Designing an antibody Fv against a Microvirga HMA domain

A lone tryptophan, one residue from the end of the chain, is the most distinctive feature of this site on the HMA domain-containing protein from Microvirga. All structures here are predicted, and every binding outcome is computed from them rather than measured.

Target sequence: MHLFHVPGLTCGGCLGFVTRALHGIDPAAHIEADLPARTIRVISARFESALLRALRDAGYAAAPVLQPWG

Starting Fv: VH: EVKLEESGGGLVQPGGSMKLSCVASRFEFRKMYLNWVRQSPEKGLEWVAQIRSKSKNYATHYAESVKGRFTISRDDSKSSVYLQMNNLRAEDTGIYYCTGGNFANWGQGTLVTVSA VL: DIVMTQAAPSVPVTPGESVSISCRSSKSVVRSDGVIMLYWFLQRPGQSPQLLIYRAEFRYSGVPDRFSGSGSGTAFTLRISRVEAEDVGVYYCMQNLEPPYTFGAGTKLELK

Predicted complex (target, then binder):
Amino acid sequence: MHLFHVPGLTCGGCLGFVTRALHGIDPAAHIEADLPARTIRVISARFESALLRALRDAGYAAAPVLQPWG
Amino acid sequence: EVKLEESGGGLVQPGGSMKLSCVASRFEFRKMYLNWVRQSPEKGLEWVAQIRSKSKNYATHYAESVKGRFTISRDDSKSSVYLQMNNLRAEDTGIYYCTGGNFANWGQGTLVTVSA
Amino acid sequence: DIVMTQAAPSVPVTPGESVSISCRSSKSVVRSDGVIMLYWFLQRPGQSPQLLIYRAEFRYSGVPDRFSGSGSGTAFTLRISRVEAEDVGVYYCMQNLEPPYTFGAGTKLELK
Repeated sequence: MHLFHVPGLTCGGCLGFVTRALHGIDPAAHIEADLPARTIRVISARFESALLRALRDAGYAAAPVLQPWG
Repeated sequence: EVKLEESGGGLVQPGGSMKLSCVASRFEFRKMYLNWVRQSPEKGLEWVAQIRSKSKNYATHYAESVKGRFTISRDDSKSSVYLQMNNLRAEDTGIYYCTGGNFANWGQGTLVTVSA
Repeated sequence: DIVMTQAAPSVPVTPGESVSISCRSSKSVVRSDGVIMLYWFLQRPGQSPQLLIYRAEFRYSGVPDRFSGSGSGTAFTLRISRVEAEDVGVYYCMQNLEPPYTFGAGTKLELK
């Protein structure tokens, strides 16, 4: 499970584009969004770097959320 | 805003003991890994010890230079982490920082001076 | 232990210039899942270290976009475009892959 901050995630239409971009590299991916926080939770077999690249290629800057553990 | 605040530093003779404290505010302390990092002009920034969360059974790790002499502990009910330092040496002199949240949060530091 | 090397102890800079600060690790700091465990900190005079960059390339909250990180494996760069006077201080890299977590010796950014 991956947690990303996506500053450009401003509306439900944006979530549609984000979801399609991620499904392009993992059709089985599950995506949940928190639009007020502009974050997504992604369940995928792909590496974090591949998911971030897919978002960037679709025009969405994204960063992994820094968790309190680590 | 997350705040960490260290206390307990001071002057101590070689061979002596000292306990540092760090109190956290305004975040989920129970999920954090906590670290002590010290700084001296001679050695720069040097990681000292880590204690992990309850979900990791409070696992601890130590720098080799302090193993057997220092003990890190935490009290989640008080949002606090501690460093017990025994058999202190001159080379333990430095500013001791409490840091957590994946090294995103640092306290102001507390000075420890080990001198005869 | 993983040794972190910052070859330049200081870099003189004129405000408005761009500079790069280098860091090398003695072994790969890439975790088994591909995540690069390389962090950058700034310590301004009289202050605690503050996190600038995590995982080699991501700016921490509140860090201006003139700071950027890059690199892979064992070689890493922090770039500061259009340096401002408030950027003066000591820059440290750190590996967060495995204990003992280790810092470079620091690179001091100085006004000339």

H: and L: mark the antibody's heavy and light chains, and unprefixed residues belong to the target. Numbering is sequential along each chain. Each variant is made from, and compared with, the parent sequence, meaning the best design so far.

Variant 1. H:Y33T replaces a CDR-H1 ring lying against W69 and G70, and L:D33E lengthens a CDR-L1 residue that grazes F47. Would dropping this variant mean missing a better binder? Result: No, predicted binding declines sharply. The model cannot place the Fv reliably, so there are no contacts to explain the loss.

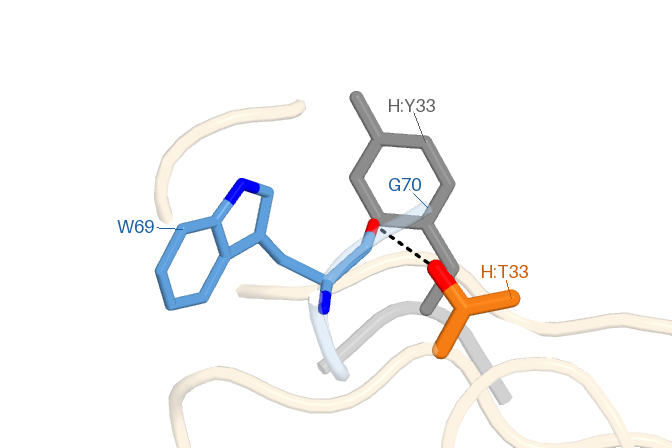
H:Y33T near W69 and G70, with the old side chain gray, the new one orange and target residues blue. Throughout, dashed lines are the polar contacts of just the one model drawn; the text counts only contacts that most of the models share.

Variant 2. H:K31W enlarges a residue that brushes P68 and W69. H:N102T alters a CDR-H3 asparagine that touches L66 and G70 and hydrogen-bonds to the backbone of Q67 and W69. What would you expect this to do to binding? Result: Probably weaken it greatly. No dependable complex is predicted, and either edit could be responsible.

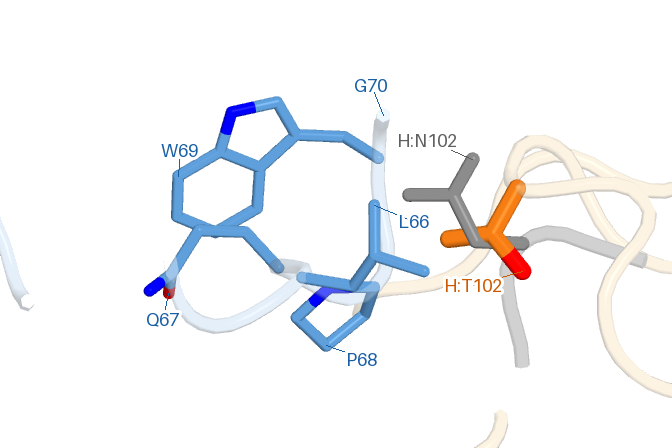
H:N102T beside L66 through G70.

Variant 3. L:G34E adds a side chain where CDR-L1 only skims F47, and L:P99Y changes a CDR-L3 residue with no lasting target contact. Would the Fv bind better or worse? Result: Far better, by prediction, and this becomes the parent sequence. L:E34 rests against F47 and hydrogen-bonds to S49, while H:Y33 gains a backbone bond to P68, and H:N35 and H:Q50 bond to the G70 backbone. The glutamate's reach is the likelier cause, though L:Y99, still out of contact, may help indirectly.

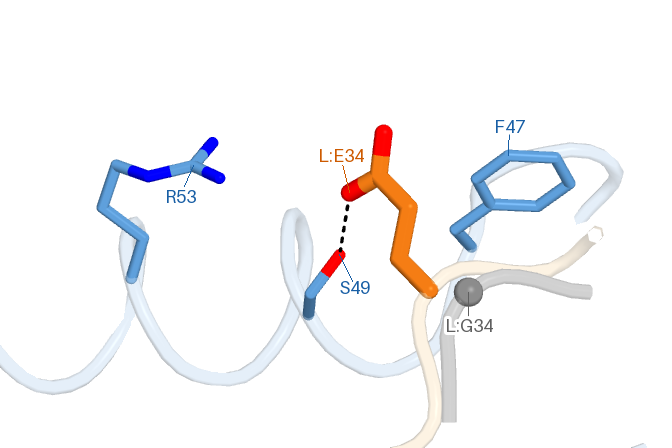
L:G34E with F47, S49 and R53.

Variant 4. H:N35A removes an amide bonded to the G70 backbone, and L:D33T replaces an aspartate now resting against F47. Is the target held more firmly? Result: No, less firmly in the model. L:T33 still meets F47, but H:A35 loses contact. Bonds from H:Y33, H:Q50 and H:N102 to the target's tail disappear, and new ones from H:K31 and H:R52 to G70 apparently fail to compensate.

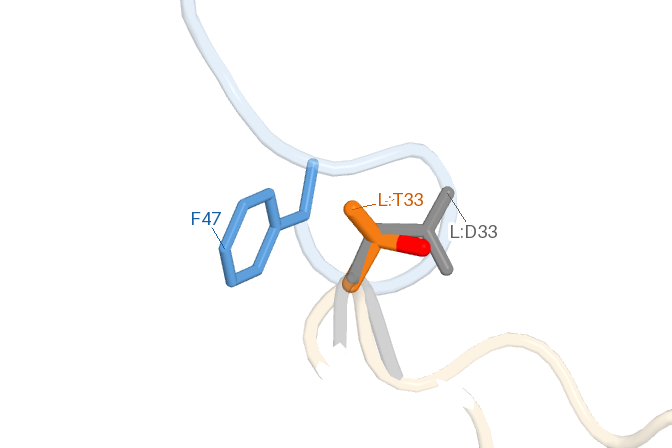
L:D33T next to F47.

Variant 5. H:G101W enlarges a glycine lightly touching L66, Q67 and P68. H:N102L replaces the asparagine that contacts L66 and bonds to the Q67 and W69 backbone. Does this strengthen the hold? Result: No, predicted binding gets much weaker. The tryptophan lies along L66 to P68 and the leucine meets L66 and G70, but leucine's side chain cannot hydrogen-bond. Added nonpolar contact seems a poor trade for those bonds.

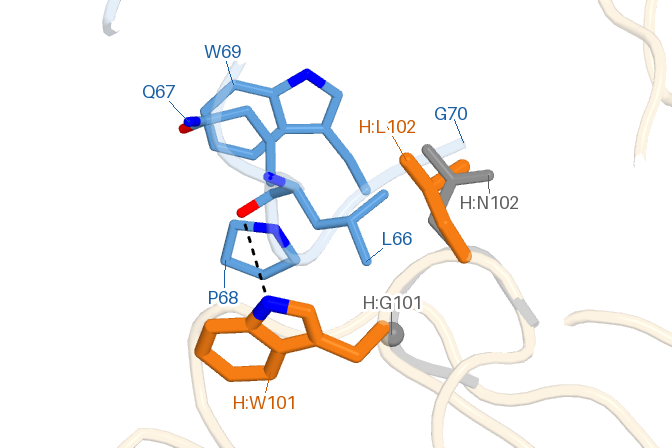
H:N102L and H:G101W along L66 through G70.

Variant 6. L:D33N neutralizes the aspartate against F47. L:Y54A truncates a framework tyrosine that contacts P64 and L66 and bonds to the P64 backbone. What is the net effect on binding? Result: A large predicted loss. L:N33 leaves F47, L:A54 keeps only L66, and several heavy-chain contacts with G70 vanish. Losing both ring and hydroxyl at P64 plausibly contributes.

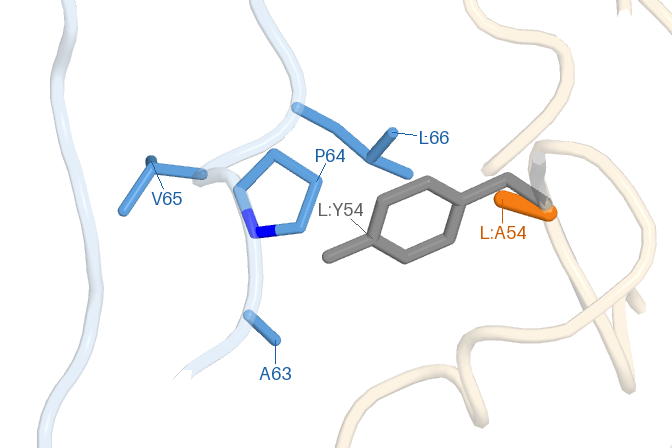
L:Y54A beside A63, P64, V65 and L66.

Variant 7. H:K31Y puts a ring at the fringe of P68 and W69, and L:F58I replaces the CDR-L2 ring covering A63 and P64. Would setting this variant aside cost us a better binder? Result: No, predicted binding falls steeply. With no trustworthy docked structure, the reason remains open.

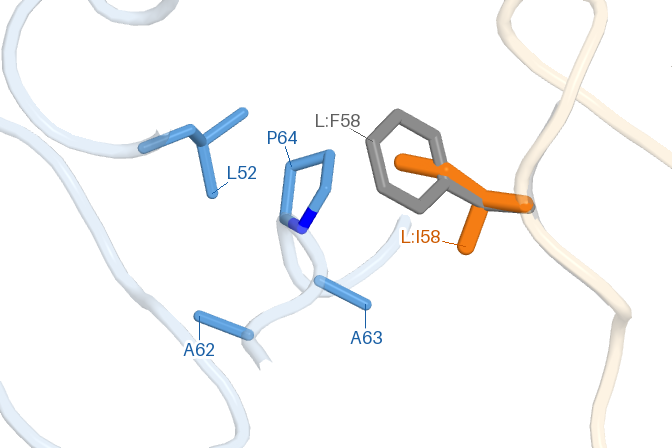
L:F58I, overlaid on the earlier design's pose, with L52, A62, A63 and P64.

Variant 8. H:Y33G strips the ring from a residue that contacts W69 and G70 and has a backbone bond to P68. H:N35W replaces the amide bonded to G70. What should happen to binding, if anything? Result: Probably nothing, as the prediction is about level, and the parent sequence stays. H:G33 bonds backbone to backbone with W69, H:W35 touches W69, and H:R52 and H:S53 bond to G70. These gains seem to balance the losses, which include bonds from H:Q50 and H:N102.

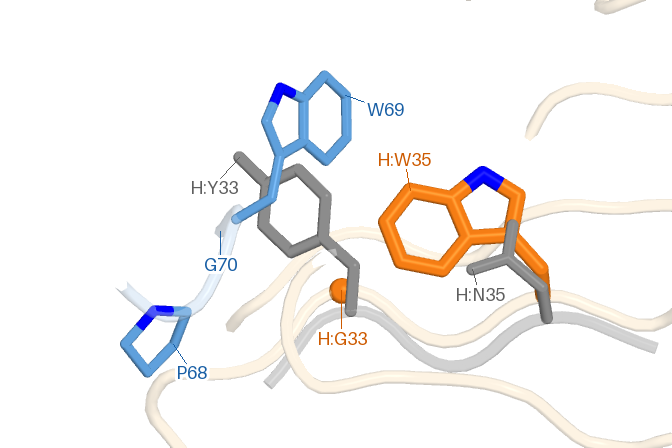
H:Y33G and H:N35W around P68, W69 and G70.

Variant 9. H:N35F swaps the G70-bonding amide for a ring, and L:E34Q neutralizes the glutamate at F47 and S49. Is binding better or worse afterward? Result: Worse, according to the model. L:Q34 keeps both contacts, whereas H:F35 only grazes G70, and the H:Q50 bond to G70 and H:N102 bond to W69 are lost. This points toward the heavy-chain edit, though the missing charge could also matter.

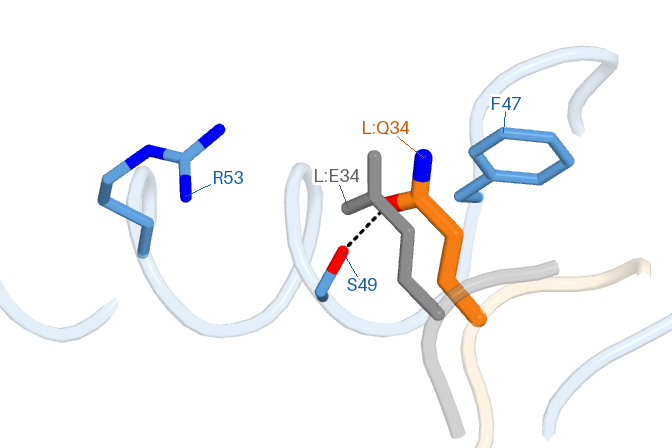
L:E34Q with F47, S49 and R53.

Variant 10. H:G101V adds a branched side chain at the glycine skimming L66 to P68. L:Y54L replaces the tyrosine that touches L66 and bonds to P64. Does this leave the target more firmly bound? Result: No, it is predicted to be bound far less firmly. H:V101 reaches W69, but H:Y33 loses its hold on P68 to G70, and L:L54 retains only L66. As with alanine, a purely nonpolar side chain appears unable to engage P64.

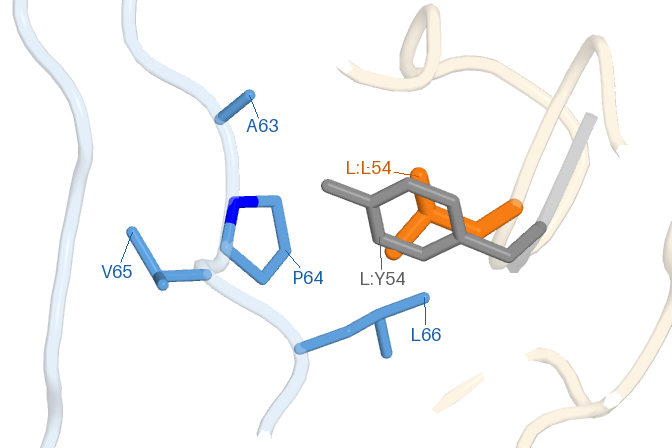
L:Y54L beside A63, P64, V65 and L66.

Variant 11. H:Y33G removes the ring against W69 and G70, and H:L34M changes its neighbor, which has no stable target contact. Does this strengthen the grip? Result: Yes, predicted binding improves, and this becomes the parent sequence. H:G33 forms a backbone bond with W69 and H:K31 with G70, while H:M32 and H:R52 close against W69. Bonds from H:N35 and H:Q50 to G70, and from H:N102 to W69, are given up. Glycine may let the tail settle along CDR-H1. Variant 8 also had it and only drew level, so the accompanying edit seems to matter, although H:M34 stays out of contact.

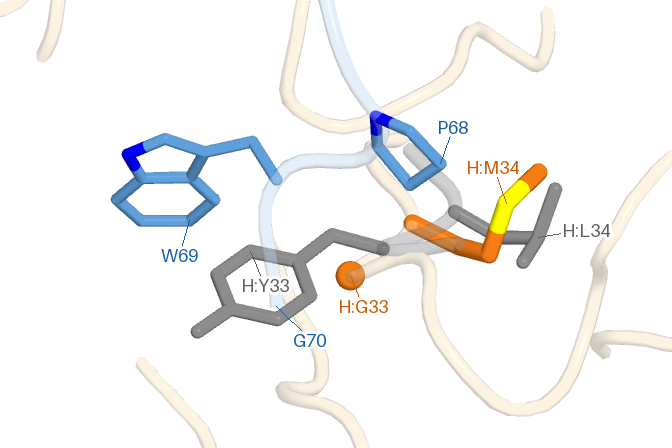
H:Y33G and H:L34M near P68, W69 and G70.

Variant 12. H:R52D reverses the charge of a CDR-H2 arginine that lies against W69 and bonds to G70. H:N102V replaces the asparagine touching L66 and bonded to Q67. What is the net effect? Result: A large computed loss in binding. H:D52 loses contact, and H:V102 meets L66, P68 and G70 without hydrogen bonding. Backbone bonds from H:K31, H:G33 and H:S53 also go, suggesting that the tail slips out of position.

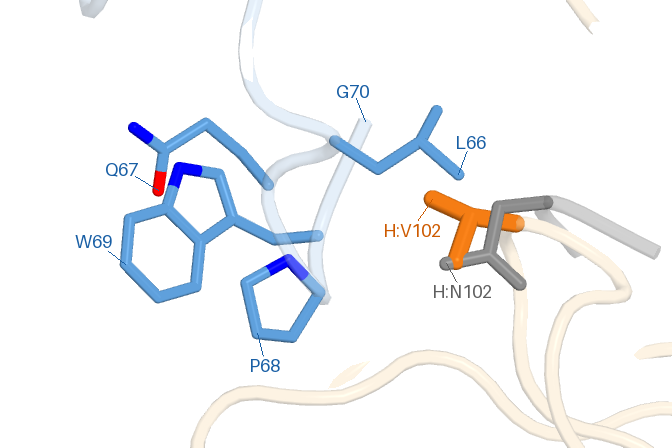
H:N102V beside L66 through G70.

Variant 13. H:M32K puts a charge where methionine contacts P68 and W69, and L:Y60A removes a CDR-L2 ring from L66. Would discarding this variant mean overlooking a better binder? Result: No, modelled binding drops markedly. H:K32 keeps only P68, L:A60 loses contact, and the H:K31 bond to G70 breaks. Reduced cover of both W69 and L66 is a likely cause.

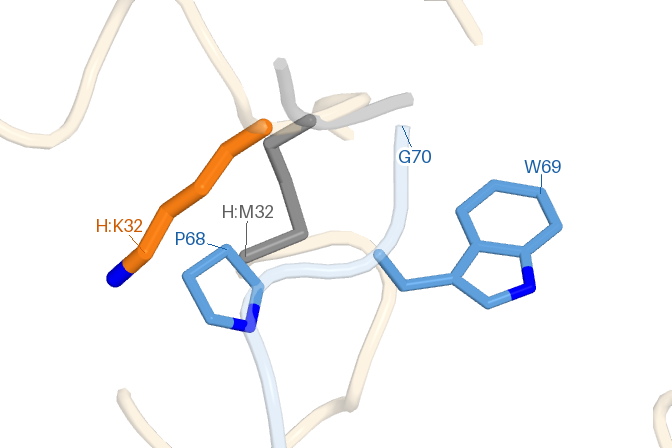
H:M32K with P68, W69 and G70.

Variant 14. H:Q50M replaces a glutamine against W69, and L:D33I replaces the aspartate against F47. How would you expect binding to respond? Result: It probably weakens. Both new side chains keep their aromatic partners. L:E34 gains bonds to the E48 and S49 backbone but sits close to the negative charge of E48, and that repulsion may outweigh them.

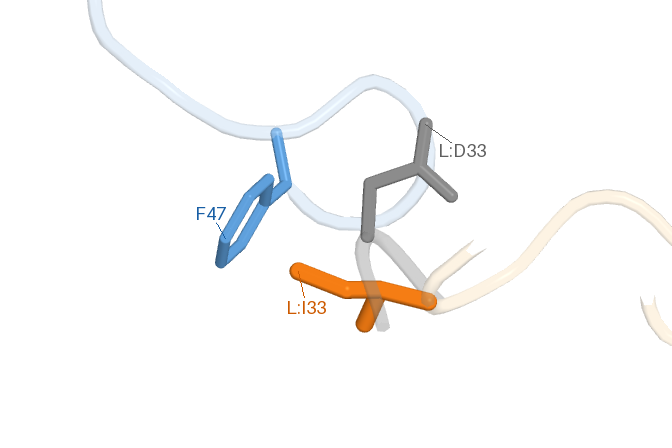
L:D33I next to F47.

Variant 15. H:N102Y puts a ring in place of the amide at L66 and Q67, and L:D33E extends the aspartate against F47. Would the Fv bind better or worse? Result: Much worse, as modelled. H:Y102 contacts L66, Q67 and W69 but lacks the Q67 bond, and L:E33 merely brushes F47. H:M32 leaves W69 and L:R55 leaves P64. Again, extra contact does not seem to replace the amide's bond.

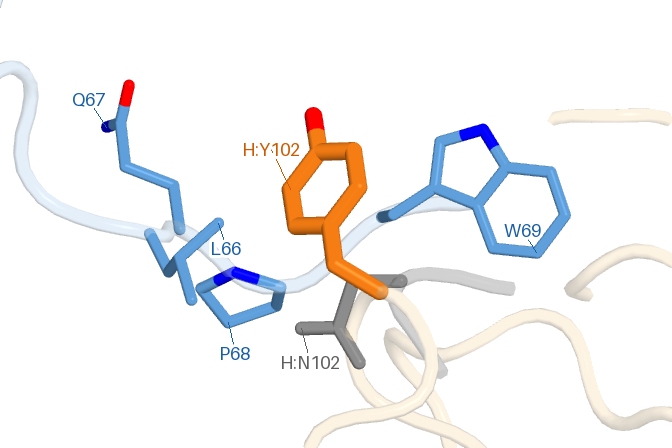
H:N102Y with L66, Q67, P68 and W69.

Variant 16. H:M32W enlarges the methionine against P68 and W69, and L:E34Y replaces the glutamate that touches F47 and bonds to S49. Is the target bound more firmly? Result: No, far less firmly by prediction. L:Y34 keeps F47 but loses S49. H:W32, like lysine earlier, keeps only P68, and the H:K31 bond to G70 breaks. Methionine's flexible, uncharged chain may fit best here.

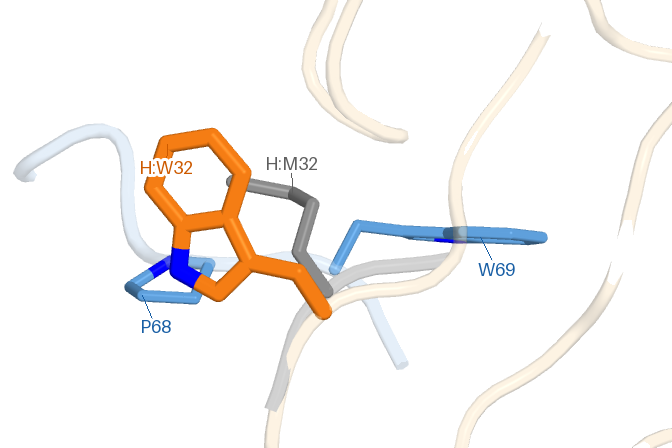
H:M32W with P68 and W69.

The best design is variant 11, which carries L:G34E, L:P99Y, H:Y33G and H:L34M. Its interface is modelled with confidence, and it is predicted to bind far better than the starting Fv.

Final Fv: VH: EVKLEESGGGLVQPGGSMKLSCVASRFEFRKMGMNWVRQSPEKGLEWVAQIRSKSKNYATHYAESVKGRFTISRDDSKSSVYLQMNNLRAEDTGIYYCTGGNFANWGQGTLVTVSA VL: DIVMTQAAPSVPVTPGESVSISCRSSKSVVRSDEVIMLYWFLQRPGQSPQLLIYRAEFRYSGVPDRFSGSGSGTAFTLRISRVEAEDVGVYYCMQNLEYPYTFGAGTKLELK

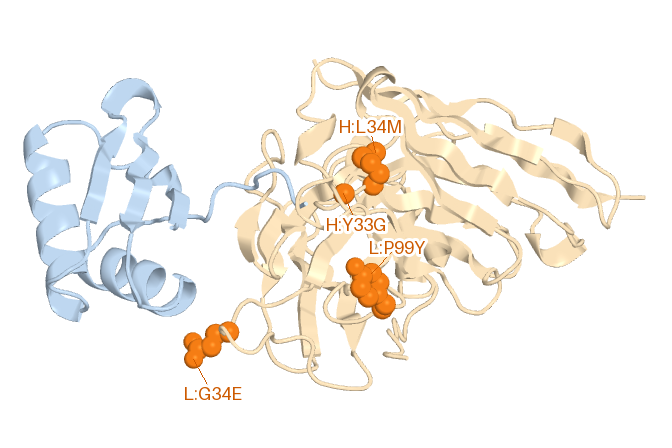
The final complex, with the target pale blue, the binder pale orange and side chains that differ from the start as orange spheres.

What does this target want? Edits always came in pairs, so single-position preferences are inferences. At the tail, the predictions favor backbone bonds to W69 and G70 from H:K31, H:G33 and H:S53, with a flexible methionine at H:32, a glutamine at H:50 and a long, hydrogen-bonding arginine at H:52 around W69. H:102 suits a small amide that bonds to the Q67 backbone.

Along A63 to L66, the predictions favor aromatic rings at L:54, L:58 and L:60, with L:Y54 also bonding to P64. Near F47 to S49, they favor aspartate at L:33, a polar side chain at L:34 that reaches S49, such as glutamate, and the positive L:R55 forming a salt bridge with E48.

They disfavor replacing H:N102 or L:Y54, enlarging H:G101, placing rings at H:31, putting lysine or tryptophan at H:32, and crowding E48 with negative charge. Above all, they argue against trading a well-placed hydrogen bond for more bulk.